Designing a minibinder against a YdhG-like protein

The target is a bacterial YdhG-like domain-containing protein.

Target sequence: MTNEKENIKVNAFIDRLKQWQEEFKILREIINETELTEDYKWMHPCYTLDDKNVVIIQDFKHYCALLFEKGAIMEDPYQSLIQQTKNVQAARQLRFESLDEVNQRRDEIKWYVEEAIRIEKSGKKVPMKKLKTMICLKNYKQN

Starting binder sequence: DIEALLERFLEEAEGILRRMKRGSAKGFRELAKELERLMDRFMKRFKKEIEGEEDPEEIYDEIFDRFRIIDTVANEIKERYEKR

Predicted complex (target, then binder):
């Protein structure tokens, strides 16, 4: 019995997870209670408003995460948004290291997802580098 | 290696973005499909290349940020054609 919002590629992704499977199910549930549309992009569950990416669920060895594409301009009342590196100007993450943590933070997670929706509806943009700068974004060792 | 793979991807993506900017509304849809296929191919190869890496998180962060920038630029070009 497939939920009307459930994306078949996301179902397959979650079914194959070796870590974070239950966490993903809860995060998915919370996000699908909102007006976001579930999609599958960049080989990850991706949630959109009018085809624009708002939040992506990620899995890593030591944590799973919600990636908010415009996180830098979101309000952060729980002080939980993480800037992944100095070079990431716009996106921010919420990170989770256990199922208990996700369950304890359900109201917080919902708040951040709704805040991300508010930001997207506002039309506000995060300043970003020019196209030339993107061409020049080579990692790292220039010496 | 990963650095060479990324450099080639960024050069190809930038080329497609420039063609989108110079083109027309009609050509935009085909270029958008080309860009999507390029990003999919890159992501598949990238995930395979890093499968054995101890802590791939920062590399993933860099890739997703570049994907976000590319997607944003393409959307801005699309909006220009939709306002004609």

All structures and binding effects described here are computed predictions, not experimental measurements.

What does Leu17→Ile + Glu57→Met + Glu76→Arg do to the starting binder? Prediction: binding is weaker, so the starting design remains the incumbent, the best so far. In helix 3, Met57 keeps the glutamate's contact with target Phe60 but loses Tyr63. Arg76 rests against target Met128 while bringing a positive charge close to Lys125, a plausible source of repulsion. Position 17 only grazes the target either way.

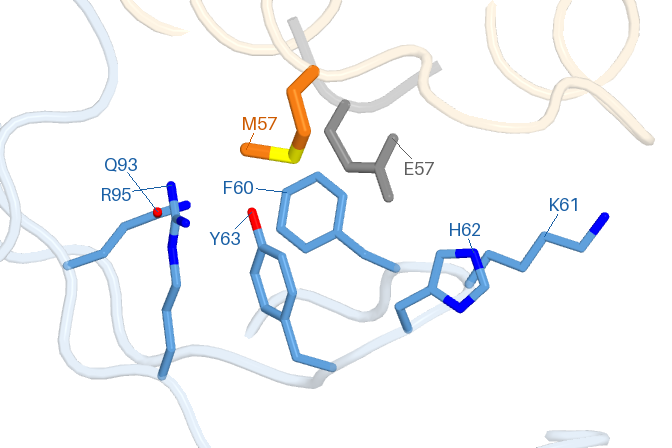
Glu57→Met near target Phe60 and Tyr63, with the old side chain gray, the new one orange and target residues blue. Dashes in these pictures mark polar contacts in a single prediction; some don't hold up in repeat predictions, and the text doesn't count them.

How does Phe67→Tyr + Arg68→Ile + Ile69→His fare in helix 3? Prediction: binding is stronger, and this becomes the incumbent. Tyr67 stays against target Trp42. Ile68 trades target Ala90 for Trp42 and Met128, surfaces suited to a hydrocarbon side chain, and still touches Glu69. His69 moves from target Met134 to Met128, Lys130 and Leu131, while binder Asp65 gains a hydrogen bond to the backbone of target Gln89. The three substitutions arrive together, so none can claim the credit.

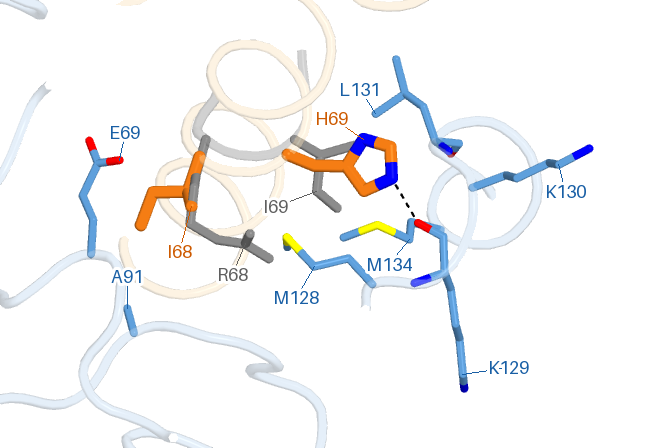
Arg68→Ile and Ile69→His with target Glu69, Met128, Lys130, Leu131 and Met134.

What follows from Leu10→His + Asp55→Pro + Arg66→Leu? Prediction: the set is harmful and is dropped. Arg66 lies against target Leu131 and hydrogen-bonds to the backbone of Met134; leucine cannot make that side-chain bond and loses steady contact. His10 in helix 1 merely brushes the target, and Pro55 in a loop has no lasting contact. Binder helix 2 also loses some packing on target Trp42 and Met43.

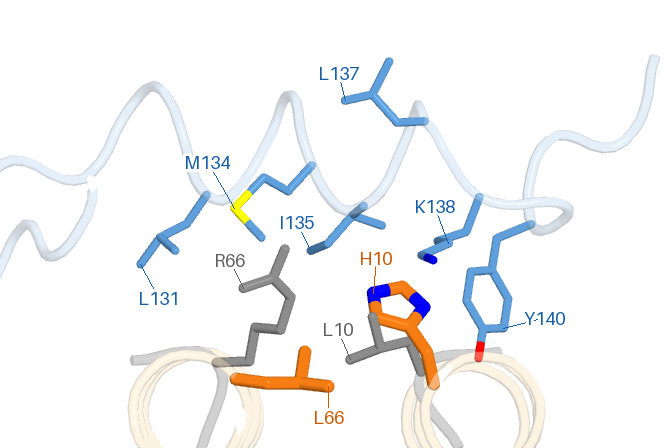
Arg66→Leu and Leu10→His near target Leu131 and Met134.

Now consider Glu3→Trp + Glu36→Ile, in helices 1 and 2. What happens? Prediction: binding diminishes, and the incumbent stays. Trp3 reaches target Leu137 and Lys141 where glutamate had no steady partner, while Ile36 gives up a faint contact with target Lys41. These contacts do not explain the decline.

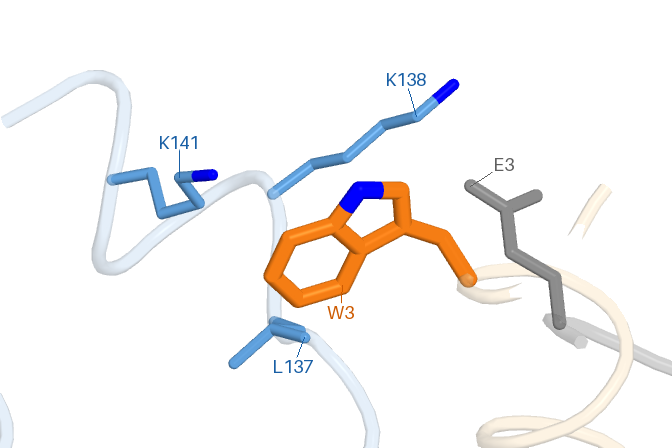
Glu3→Trp beside target Leu137, Lys138 and Lys141.

What about Asp71→Ser + Thr72→Phe in helix 3? Prediction: the pair boosts binding and is carried forward. Ser71 keeps the contact with target Trp42 while removing a negative charge near target Glu69. Threonine at 72 scarcely reaches target Met128, whereas the phenylalanine ring meets Glu69, Lys70, Ala90, Val126 and Met128. Less repulsion and fuller packing could both contribute. Binder Glu36 also gains a hydrogen bond to target Trp42.

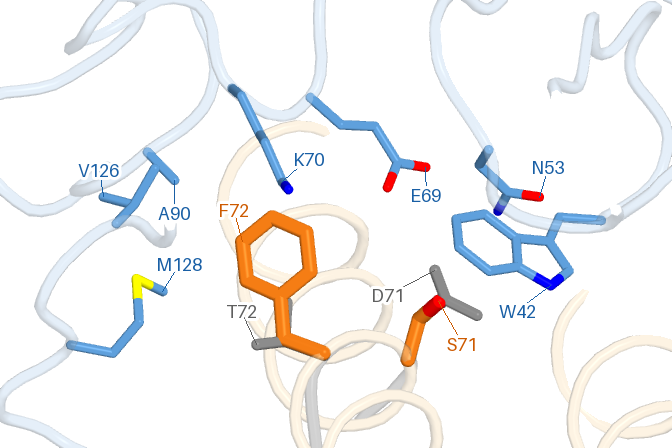
Thr72→Phe and Asp71→Ser among target Trp42, Glu69, Lys70, Ala90, Val126 and Met128.

Where does Tyr67→Phe + His69→Ile + Phe72→Ser lead? Prediction: to weaker binding, so all three are discarded. Phe67 still meets target Trp42, and Ile69 exchanges target Lys130 for Met134. Ser72 retains only Met128 from the patch the ring covered. That lost packing is a likely cause, though this round does not isolate it.

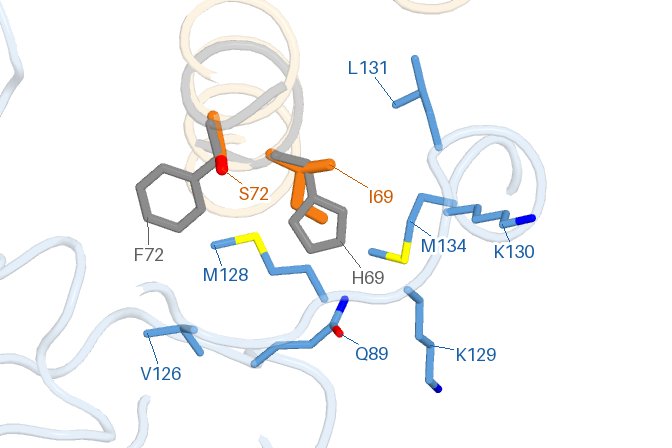
His69→Ile and Phe72→Ser near target Val126, Met128, Lys130, Leu131 and Met134.

How does the incumbent respond to Leu17→Ile + Lys47→Met + Asp65→Glu? Prediction: binding is about the same, and nothing is adopted. Position 17 stays clear of the target. Met47 in helix 2 lies on target Met43 as lysine does, suggesting that the chain matters more than its charge. Glu65, despite its extra carbon, preserves both the contact with target Val88 and the bond to the Gln89 backbone.

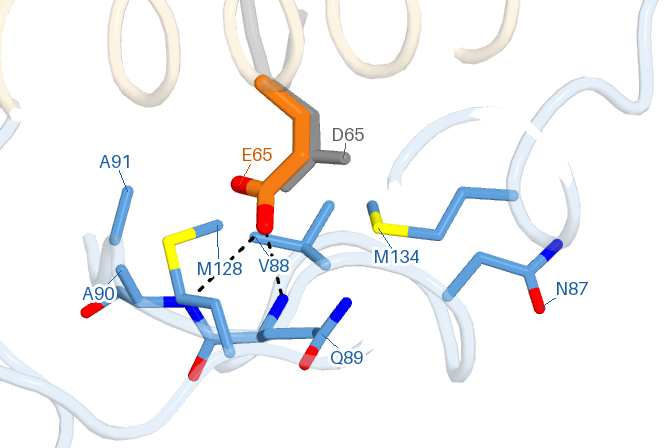
Asp65→Glu beside target Val88 and Gln89.

What is the effect of Asp40→Glu + Asp61→Asn? Prediction: harmful, leaving the incumbent in place. Asp40 in helix 2 hydrogen-bonds to the backbone of target Trp42; the longer glutamate loses that bond, perhaps because its reach no longer fits. Asn61 keeps target Gln84 and adds a bond to Gln93, but elsewhere the binder loses some packing on target Trp42, Met43 and His44.

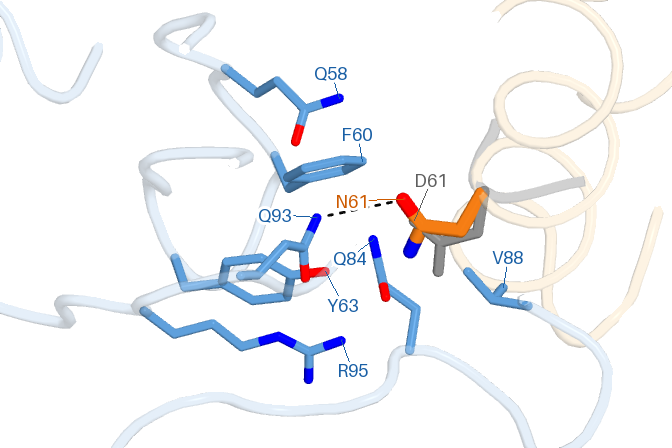
Asp61→Asn with target Gln84 and Gln93.

Suppose the substitutions are Met39→Gln + Lys47→Gln + Phe64→Leu. What then? Prediction: binding is much weaker, and the set is rejected. The glutamines in helix 2 still touch target Trp42 and Met43, though Gln39 puts a polar amide where methionine offered a nonpolar surface. Phe64 in helix 3 sits among target Trp42, His44, Ile56 and Leu67. The smaller leucine misses His44 and Ile56, so it probably underfills this site.

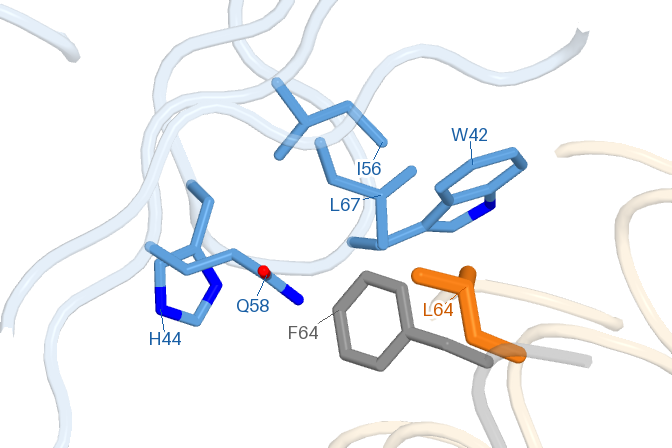
Phe64→Leu among target Trp42, His44, Ile56 and Leu67.

What comes of Ser71→Trp + Asn75→Glu in helix 3? Prediction: binding diminishes, so neither is kept. Trp71 touches target Trp42, as serine already does, and Glu75 only skims target Asp51, Lys52 and Asn53. Binder Glu36 loses its bond to Trp42, and binder Phe64 parts from target Leu67. The bulky indole may disturb the fit nearby.

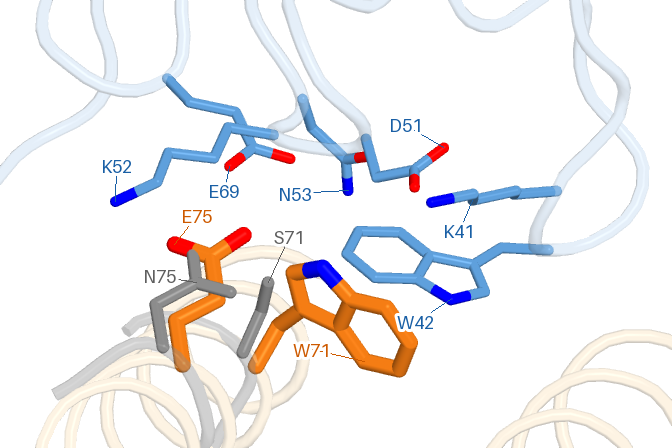
Ser71→Trp and Asn75→Glu near target Trp42, Asp51, Lys52 and Asn53.

And Glu36→Ile + Ser71→Tyr + Arg84→Asn? Prediction: binding is far weaker, and the incumbent stands. The variant has no reliable modelled placement, so its contacts cannot be read. Isoleucine cannot reproduce Glu36's bond to target Trp42, and tyrosine may crowd that same residue. Binder Arg84, at the chain's end, has no steady contact to lose.

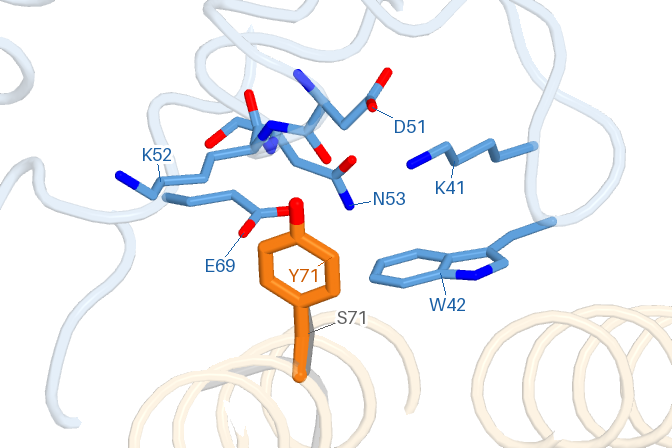
Ser71→Tyr near target Trp42 and Glu69, with the variant superimposed on the earlier design's pose.

What does helix 3 make of Phe64→Leu + His69→Leu + Glu79→Leu? Prediction: the combination is very harmful and is set aside. How this variant sits on the target is uncertain. It removes the ring at 64, the histidine against target Met128, Lys130 and Leu131, and Glu79's salt bridges to target Lys52 and Lys125. Both rounds with Leu64 fall steeply, which casts suspicion on it without proving it responsible.

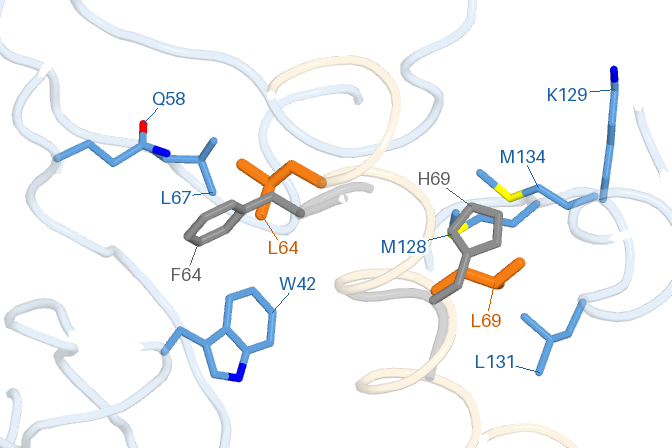
His69→Leu and Phe64→Leu near target Trp42, Leu67, Met128 and Leu131.

How does Glu3→Asp + Glu7→Ser + Glu79→Met turn out? Prediction: harmless, but with no gain to displace the incumbent. Asp3 stays at the fringe. Ser7 in helix 1 gives up a salt bridge to target Lys138, and Met79 gives up those to Lys52 and Lys125. Such charge pairs may be worth little because water competes for them.

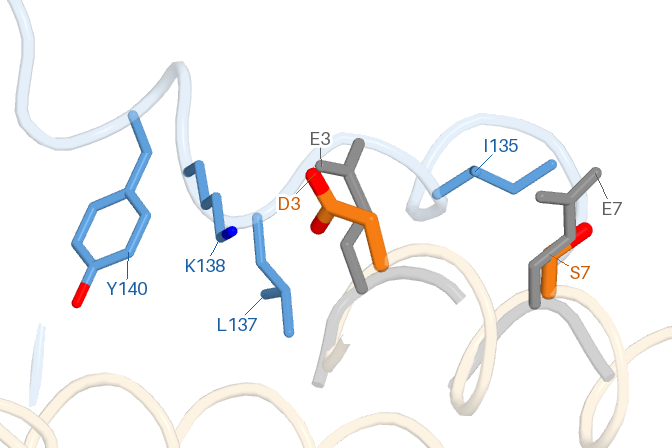
Glu3→Asp and Glu7→Ser near target Leu137 and Lys138.

What changes with Arg66→Gln + His69→Asn + Arg84→Met? Prediction: binding is essentially unchanged, and the incumbent is retained. Binder positions 66 and 84 have no steady contact in this incumbent and gain little or none. Asn69 keeps target Met128 and Leu131, and replaces packing on Lys130 with a hydrogen bond to the Lys129 backbone. A polar amide can apparently stand in for histidine.

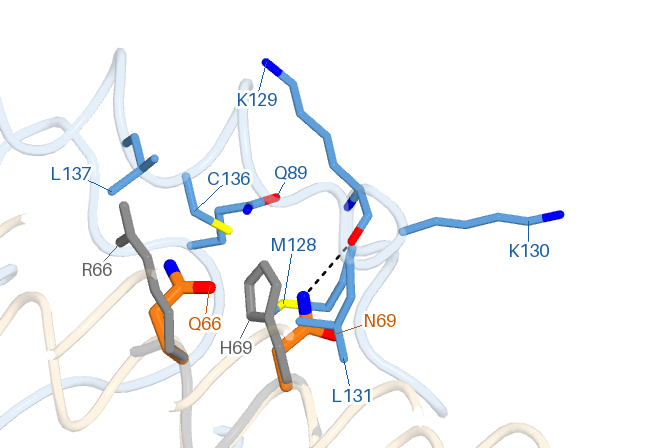
His69→Asn and Arg66→Gln near target Met128, Lys129, Lys130 and Leu131.

What do Asp61→His + Ile68→Glu + His69→Ile do together in helix 3? Prediction: they sharply diminish binding and are not kept. His61 adds packing on target Phe60 and a bond to Tyr63. However, Glu68 abandons the isoleucine's packing on target Trp42 and places a negative charge near target Glu69, while Ile69 holds only Met128. Repulsion and lost packing plausibly outweigh the additions.

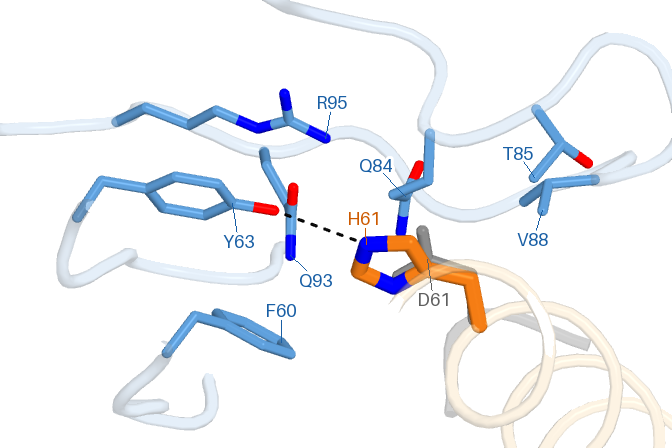
Asp61→His with target Phe60, Tyr63 and Gln84.

What should we expect from Glu7→Val + Glu57→Arg + Tyr67→Ser? Prediction: much weaker binding, so the incumbent stays. Val7 loses the salt bridge to target Lys138, a loss tolerated earlier with serine. Arg57 leaves target Phe60. Ser67 still touches target Trp42, but with far less surface than a ring. The changes at 57 and 67 are therefore the likelier causes.

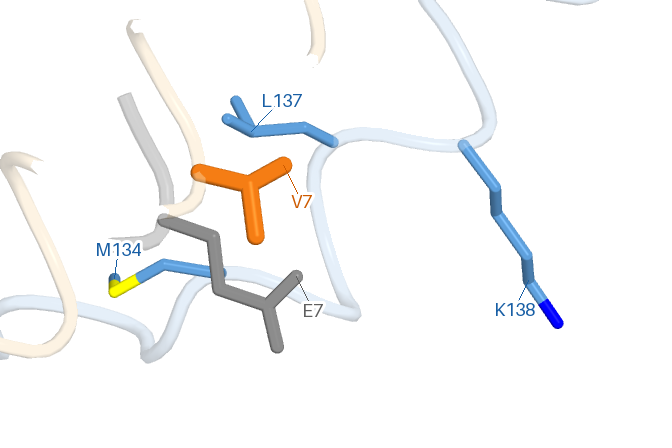
Glu7→Val near target Leu137 and Lys138.

The best design overall comes from the fifth round and carries Phe67→Tyr + Arg68→Ile + Ile69→His + Asp71→Ser + Thr72→Phe. Its predicted binding is much stronger than the starting design's, and its interface is modelled with confidence.

Final binder sequence: DIEALLERFLEEAEGILRRMKRGSAKGFRELAKELERLMDRFMKRFKKEIEGEEDPEEIYDEIFDRYIHISFVANEIKERYEKR

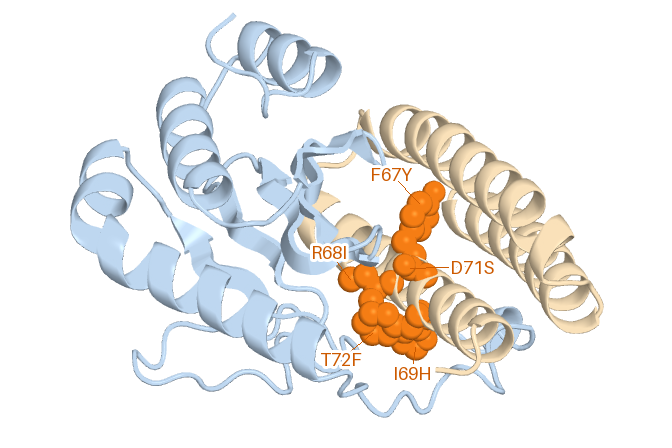
The final complex, with the target pale blue, the binder pale orange and side chains that differ from the start as orange spheres.

So what does this target want? The predictions favor enclosing target Trp42 between binder helices 2 and 3, with aromatic rings at 64 and 67, nonpolar Met39, Met43 and Ile68, and hydrogen bonds from Glu36 and Asp40. They also favor a small neutral residue at 71, phenylalanine at 72 against target Val126 and Met128, histidine or asparagine at 69, and an acidic residue at 65 for the target's Gln89 backbone. The binder's salt bridges from 7 and 79 appear dispensable.

Although every substitution was tried in company, the predictions argue against shrinking the binder's rings at 64, 67 or 72, adding bulk at 71, lengthening Asp40, and placing like charges beside target Glu69 or Lys125.